Biochemist: The target is the toxin of a bacterial toxin-antitoxin system: MRYVLDNSVLMAAYFPDEVNKPHALELLRAFSEGEVHLLAPHLLLAEAHHAVLKAVRGKRVTLEQGRAIVAALLDLGIPLSTVHDGVFELAFQYGCSGYDATYLRLAQHEGIPLLTADQRLVYQMRRGEIQVIELNRWKQG

The starting antibody Fv, with each chain numbered sequentially, is: VH: EVQLVQSGAEVKKPGESLKISCKGSGYTSNRDYIGWVRQMPGKGLEWMGIIILSNSHTRYSPSFQGQVTISADKSISTAYLQWSSLKASDTAMYYCARGYFILFDFKFWGQGTLVTVSS VL: DIQMTQSPSSLSASVGDRVTITCRASQSVIDWMNWYQQKPGKAPKLLIYAAELLQSGVPSRFSGSGSGTDFTLTISSLQPEDFATYYCQQALSYPYTFGQGTKVEVK

Here is the predicted structure of the unmutated complex.
Amino acid sequence: MRYVLDNSVLMAAYFPDEVNKPHALELLRAFSEGEVHLLAPHLLLAEAHHAVLKAVRGKRVTLEQGRAIVAALLDLGIPLSTVHDGVFELAFQYGCSGYDATYLRLAQHEGIPLLTADQRLVYQMRRGEIQVIELNRWKQG
Amino acid sequence: EVQLVQSGAEVKKPGESLKISCKGSGYTSNRDYIGWVRQMPGKGLEWMGIIILSNSHTRYSPSFQGQVTISADKSISTAYLQWSSLKASDTAMYYCARGYFILFDFKFWGQGTLVTVSS
Amino acid sequence: DIQMTQSPSSLSASVGDRVTITCRASQSVIDWMNWYQQKPGKAPKLLIYAAELLQSGVPSRFSGSGSGTDFTLTISSLQPEDFATYYCQQALSYPYTFGQGTKVEVK
């Protein structure tokens, strides 16, 4: 089982009061046990660090908590890929951001689904060729 | 199934070196970490440190930094805990455990290695 | 280091009792709290992770709750095999410190 991982899934695992936290934790447990394989674009790193920074600045977590989360992200070990082309065309075709299209392009290139906690992206891609799976509907198997 | 099998009990004298082992089977993930936990006679659990198998990075509790060395040989699925010079206060049970990275700690535990250090 | 303080240090209980053990962290660990059971001469066993998630194979009479600094392990109806020592552990930041333990004894 191989998936492209969206940043929203990592944030669901780390931040307080996340509705999707149990599903995110189960996915990361499966990943850590080698039952699931995860892949992401290098963009994931920048988005994750920025999301933690915003959470600290917005007082959702303390500075000390933010530092701990960042340290854990550095040790997570998700393989990262460079996405060179196709992003602009996908973004235009589906009417999504270039950031979303970066994840979608990687999923398209690898022929594997994108896992996301973003319900709007799931709906937006519902009739497209690229499979997008909502985290709270993901089942191992 | 995941199994962690530790080396046998040790009886040592102060000043001697020691390297104990923790051999795993059934784990192949590059995100696993192997941790070490000390339990002194009649006392609770103490987190000593971990090694992350994918990159061999170690993290130690401040209480154990510089006192022990944690290492691994991935080719034989074995982690090690090592002292260069044992003290009587090192007498304890030592557990290895496999942790889920980041979110979970120690689901799978070794059987323990009793280390006795006395004159 | 984040200190973990358990209460009580020991308790006596009968089969069928509801048992509650608390754990307080010296600073917030969000919901990154684990609970372990250890019987004499045995390795610890993971019961609860992420404050409230039950580890596979653990009986449903065990439950965890709490967030921030205050956490609780509950055994809804104590069974003979539940007489053991219980440890909490924070898993937010290194070192991943354990509480001092709570011994549950037969009365």

Structural biologist: All structures here are predicted, and each verdict on binding is computed from their interfaces rather than measured.

Biochemist: What does VL I30Y/D31M do?

Structural biologist: It ranks far lower than the start, which remains the working design. VL I30 rests against target P16 and Q65, while VL D31 forms a salt bridge with target K21. Methionine cannot supply that charge pairing, but the variant has no reliable placement to reveal which change matters.

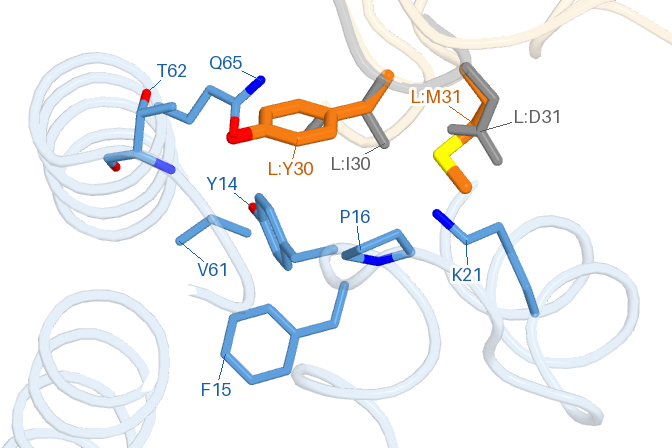
VL I30Y/D31M overlaid on the earlier pose near target P16, K21 and Q65, with old side chains gray, new ones orange and target residues blue. These views use one predicted model apiece and draw its polar contacts as dashes; some don't hold up in repeat predictions, and the text doesn't count them.

Biochemist: And VL D31Y/S93R?

Structural biologist: The calculation strongly disfavors it, so it is dropped. VL S93 only grazes target A68, and the new arginine cannot be assessed because the pose is uncertain. Losing the acid opposite target K21 is again a suspect.

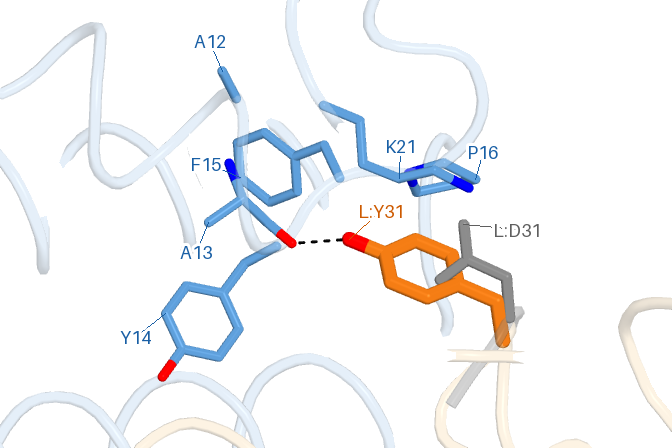
VL D31Y near target P16 and K21.

Biochemist: How does VH L103I with VL D31I fare?

Structural biologist: It underperforms in silico and is set aside, again without a dependable pose. VH L103 lies against target L25, where isoleucine keeps the hydrophobicity but moves the branch point. The VL D31 charge disappears too, so either change could be responsible.

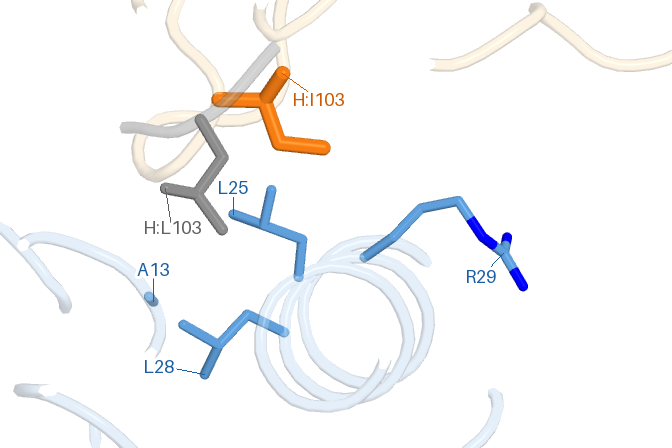
VH L103I near target L25, L28 and R29.

Biochemist: What about VH Y100F with VL I30L?

Structural biologist: That comes out ahead in the prediction and becomes the working design. Without its hydroxyl, VH 100 gives up a hydrogen bond to target E33, but the ring still meets target R29 and S32 and now reaches L28. VL L30 trades target P16 for V61 while keeping Q65, and VL L53 picks up target P22. Better nonpolar packing may outweigh the lost bond.

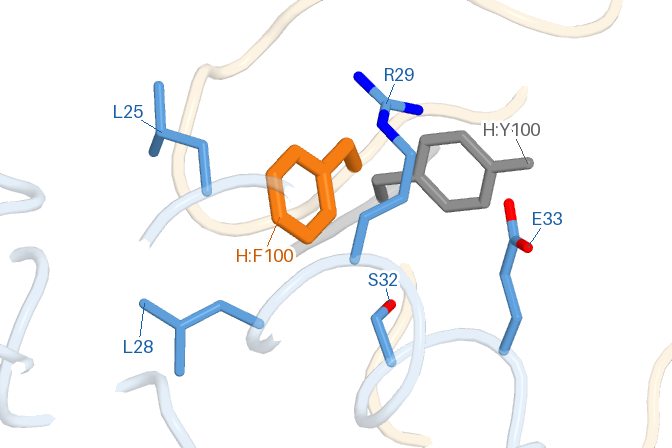
VH Y100F near target L28, R29, S32 and E33.

Biochemist: Where does VH L103D with VL S28M land?

Structural biologist: Far behind in the prediction, and it is discarded. No convincing complex emerges, though both changes look costly. Aspartate puts a charge where leucine covers the hydrophobic target L25, and methionine lacks the hydroxyl that VL S28 offers to target Q65.

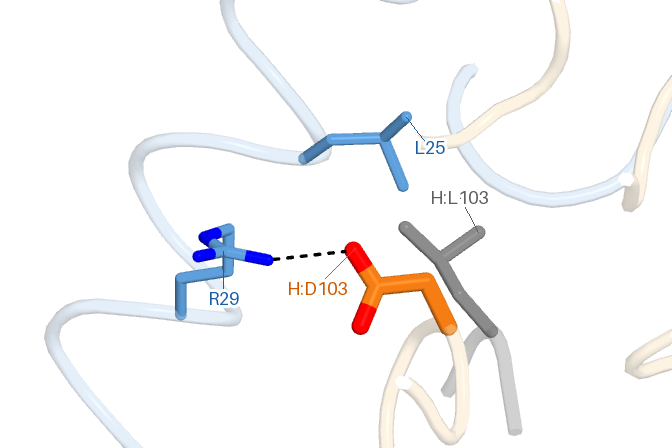
VH L103D near target L25 and R29.

Biochemist: And VH Y27L/S54R?

Structural biologist: This pair ranks higher and is carried forward. VH 27 has no lasting target contact either way. VH S54 has none either, but the longer arginine hydrogen-bonds to the backbone of target L74 and D75 and lies against G77. VH R31 also gains contact with target S32. Arginine suits exposed carbonyls, making it the likelier contributor, though it is not tested alone.

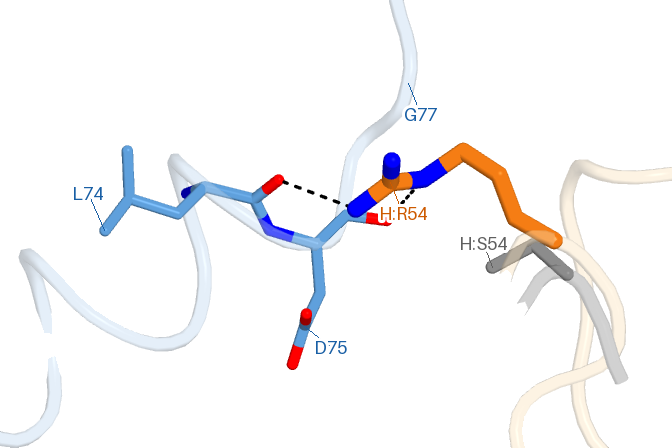
VH S54R near target L74, D75 and G77.

Biochemist: What happens with VH F101W and VL S28T?

Structural biologist: They are predicted to diminish binding, so neither is kept. Tryptophan retains the phenylalanine's packing against target D75 and L76 and adds hydrogen bonds to their backbone. However, VL T28 keeps only its backbone bond to target Q65, losing the serine's side-chain bond, and VH F100 shifts from target E33 toward L28. Added hydrogen bonds do not guarantee a better ranking.

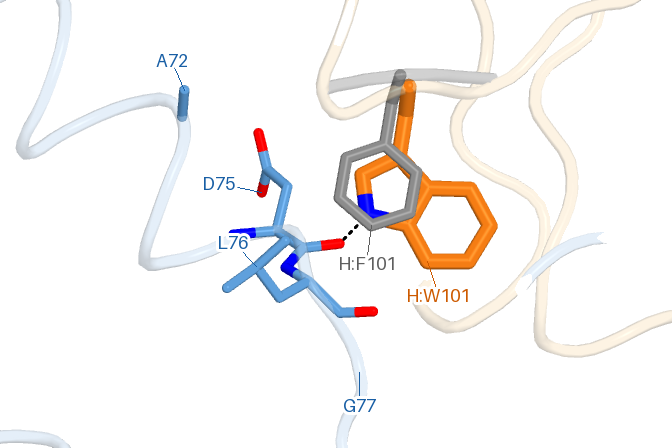
VH F101W near target D75 and L76.

Biochemist: How about VL Y49F/L92T?

Structural biologist: It ranks lower, leaving the working design as it is. Framework residue VL Y49 touches target L25, whereas phenylalanine does not hold that contact. VL L92 covers target Q65 and A68, but the shorter threonine merely brushes A68. Thinner packing at both sites plausibly explains the drop.

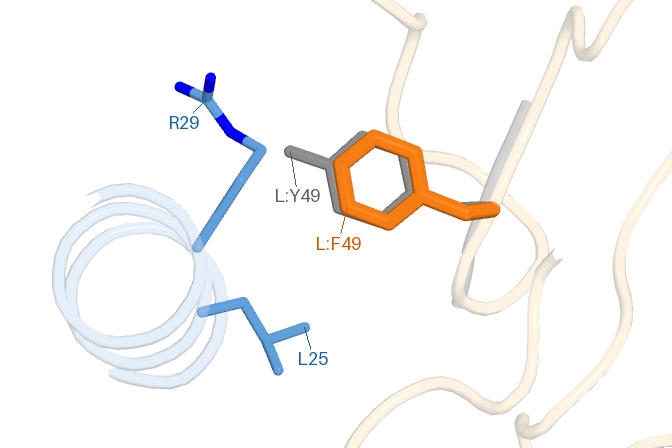
VL Y49F near target L25 and R29.

Biochemist: And VH F100R with VL D31R/Q55W?

Structural biologist: That underperforms badly in silico and is abandoned. With no trustworthy pose, I can only infer charge repulsion: one arginine replaces the ring beside target R29, and the other replaces the acid paired with target K21. VL Q55 has little contact with target R29, and the tryptophan's effect is unknown.

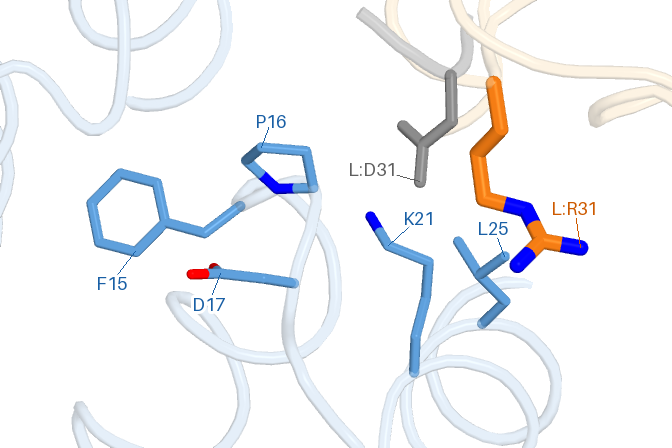
VL D31R near target P16, D17 and K21.

Biochemist: What does VH D32F/F100L give?

Structural biologist: The calculation favors it, making it the working design. VH 32 has no persistent target contact before or after, and VH L100 keeps target R29 and S32 but releases E33. Target E33 now hydrogen-bonds through its backbone to VH T28 and forms a salt bridge with VH R98 instead of VH K107. VH I102 gains target R29, while VL D31 loses packing against target K21. The benefit may come indirectly, from loops resettling.

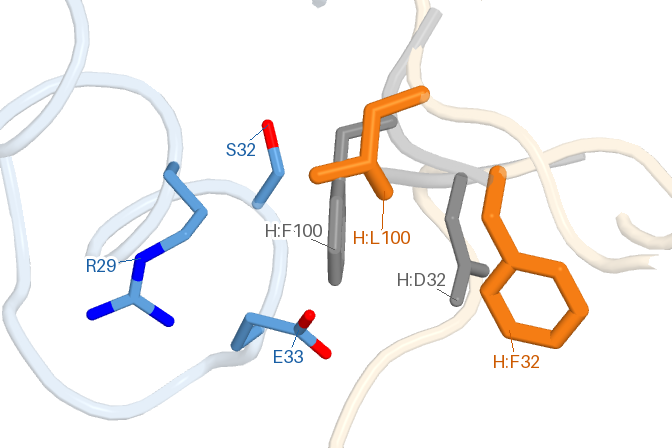
VH D32F/F100L near target R29, S32 and E33.

Biochemist: What about VH L100F/K107D with VL S93F?

Structural biologist: It outperforms the working design in silico and replaces it. The restored VH F100 regains target E33. VH K107 sits near the like-charged target R29, and aspartate turns that repulsion into a salt bridge, although it lies close to target E33. VH D105 pairs with target R29 as well. VL F93 covers target E64, Q65 and A68, where serine has no steady contact, and VL W32 gains target A72. Charge matching and broader packing may both help.

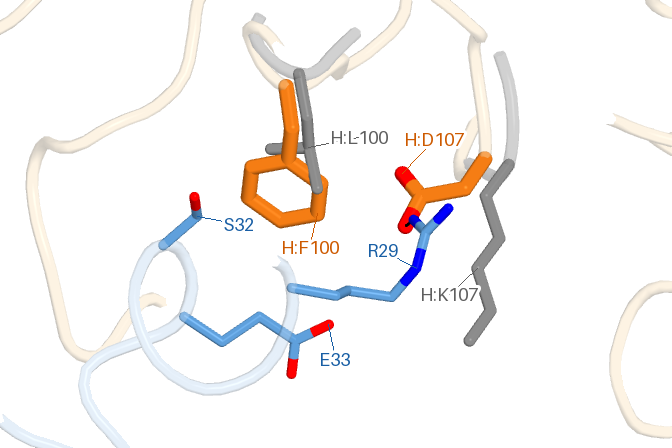
VH L100F/K107D near target R29, S32 and E33.

Biochemist: And VL W32Y/Q55E?

Structural biologist: It ranks about level and is not adopted. Tyrosine preserves the tryptophan's hydrogen bond to the backbone of target Y14, but not its packing on Y14 and A72. VH F101 also loses its backbone bond to target Y14. VL E55 adds a salt bridge to target R29 that glutamine cannot make, perhaps offsetting those losses.

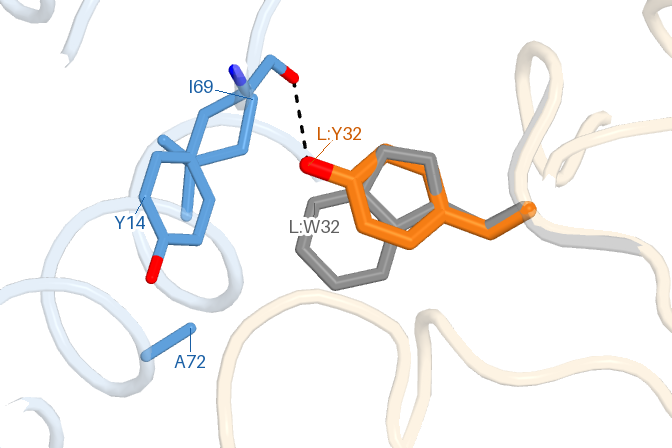
VL W32Y near target Y14 and A72.

Biochemist: How does VH D107S with VL L92W do?

Structural biologist: It is predicted to diminish binding sharply and is dropped. Serine forfeits the salt bridge to target R29, and the bulky tryptophan keeps target Q65 but loses A68. VH S29, F101 and I102 also lose contacts with target E33, Y14 and R29, respectively, suggesting a wider disturbance.

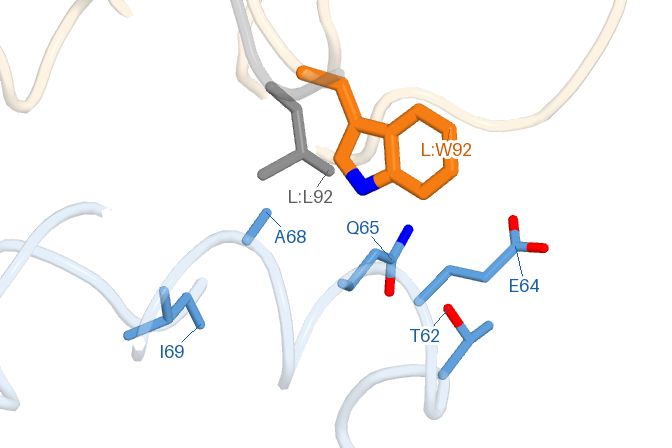
VL L92W near target Q65 and A68.

Biochemist: What about VH S29D with VL L30I?

Structural biologist: It comes out far behind in the prediction, so the working design stands. VH S29 hydrogen-bonds to the backbone of target S32 and touches E33. Aspartate does neither, possibly repelled by that glutamate, and neighboring VH T28 loses its bond to target E33. VL I30 keeps target P16 and Q65 but misses V61. Elsewhere, VH F101 loses its bond to target Y14, and VH I102 leaves target R29 and gains L76.

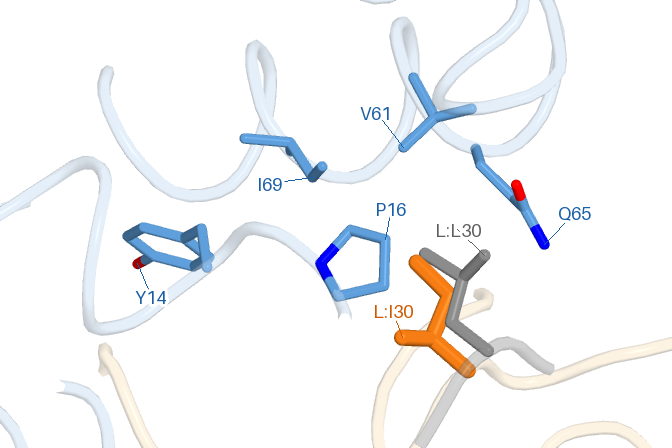
VL L30I near target P16, V61 and Q65.

Biochemist: And VL W32Y/Y96F?

Structural biologist: The ranking is essentially unchanged, and the variant is not retained. VL 96 stays off the target with either ring. VL Y32 again keeps the bond to the backbone of target Y14 while shedding the packing. No added salt bridge compensates here, so that packing may be dispensable.

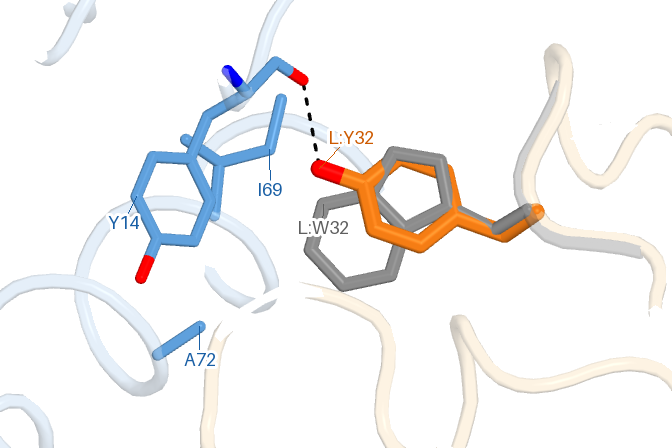
VL W32Y near target Y14 and A72.

Biochemist: Which design is best overall?

Structural biologist: The one carrying VH Y27L/D32F/S54R/Y100F/K107D and VL I30L/S93F. It ranks far higher than the start, with a confidently predicted interface: VH: EVQLVQSGAEVKKPGESLKISCKGSGLTSNRFYIGWVRQMPGKGLEWMGIIILRNSHTRYSPSFQGQVTISADKSISTAYLQWSSLKASDTAMYYCARGFFILFDFDFWGQGTLVTVSS VL: DIQMTQSPSSLSASVGDRVTITCRASQSVLDWMNWYQQKPGKAPKLLIYAAELLQSGVPSRFSGSGSGTDFTLTISSLQPEDFATYYCQQALFYPYTFGQGTKVEVK

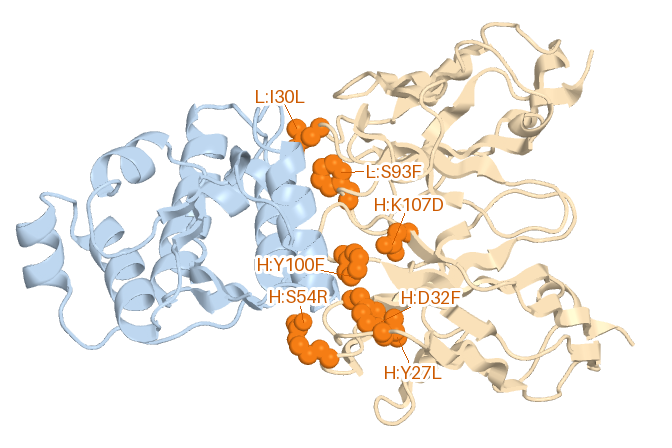
The final complex, with the target pale blue, the binder pale orange and side chains that differ from the start as orange spheres.

Biochemist: What does this target want from a binder?

Structural biologist: Because the changes come in groups, individual preferences are inferences. The predictions favor hydrophobic VH side chains along the target stretch from L25 to E33: phenylalanine or leucine at 100, with I102 and L103. Around these they favor matched charges, with VH D105 and D107 at target R29, VH R98 at target E33, VH R59 at target D75 and VL D31 at target K21.

They also favor VL L30, L92 and F93 across the target surface from V61 to A68, and VL Y49 against target L25. Small hydrogen-bonding residues suit the edges, with VH S29 at target S32 and VL S28 at target Q65. Tryptophan or tyrosine at VL 32 can engage the backbone of target Y14.

The calculation disfavors variants that remove VL D31, put a charge at VH 29, 100 or 103, neutralize VH D107, or swap VL L92 for a smaller or bulkier side chain.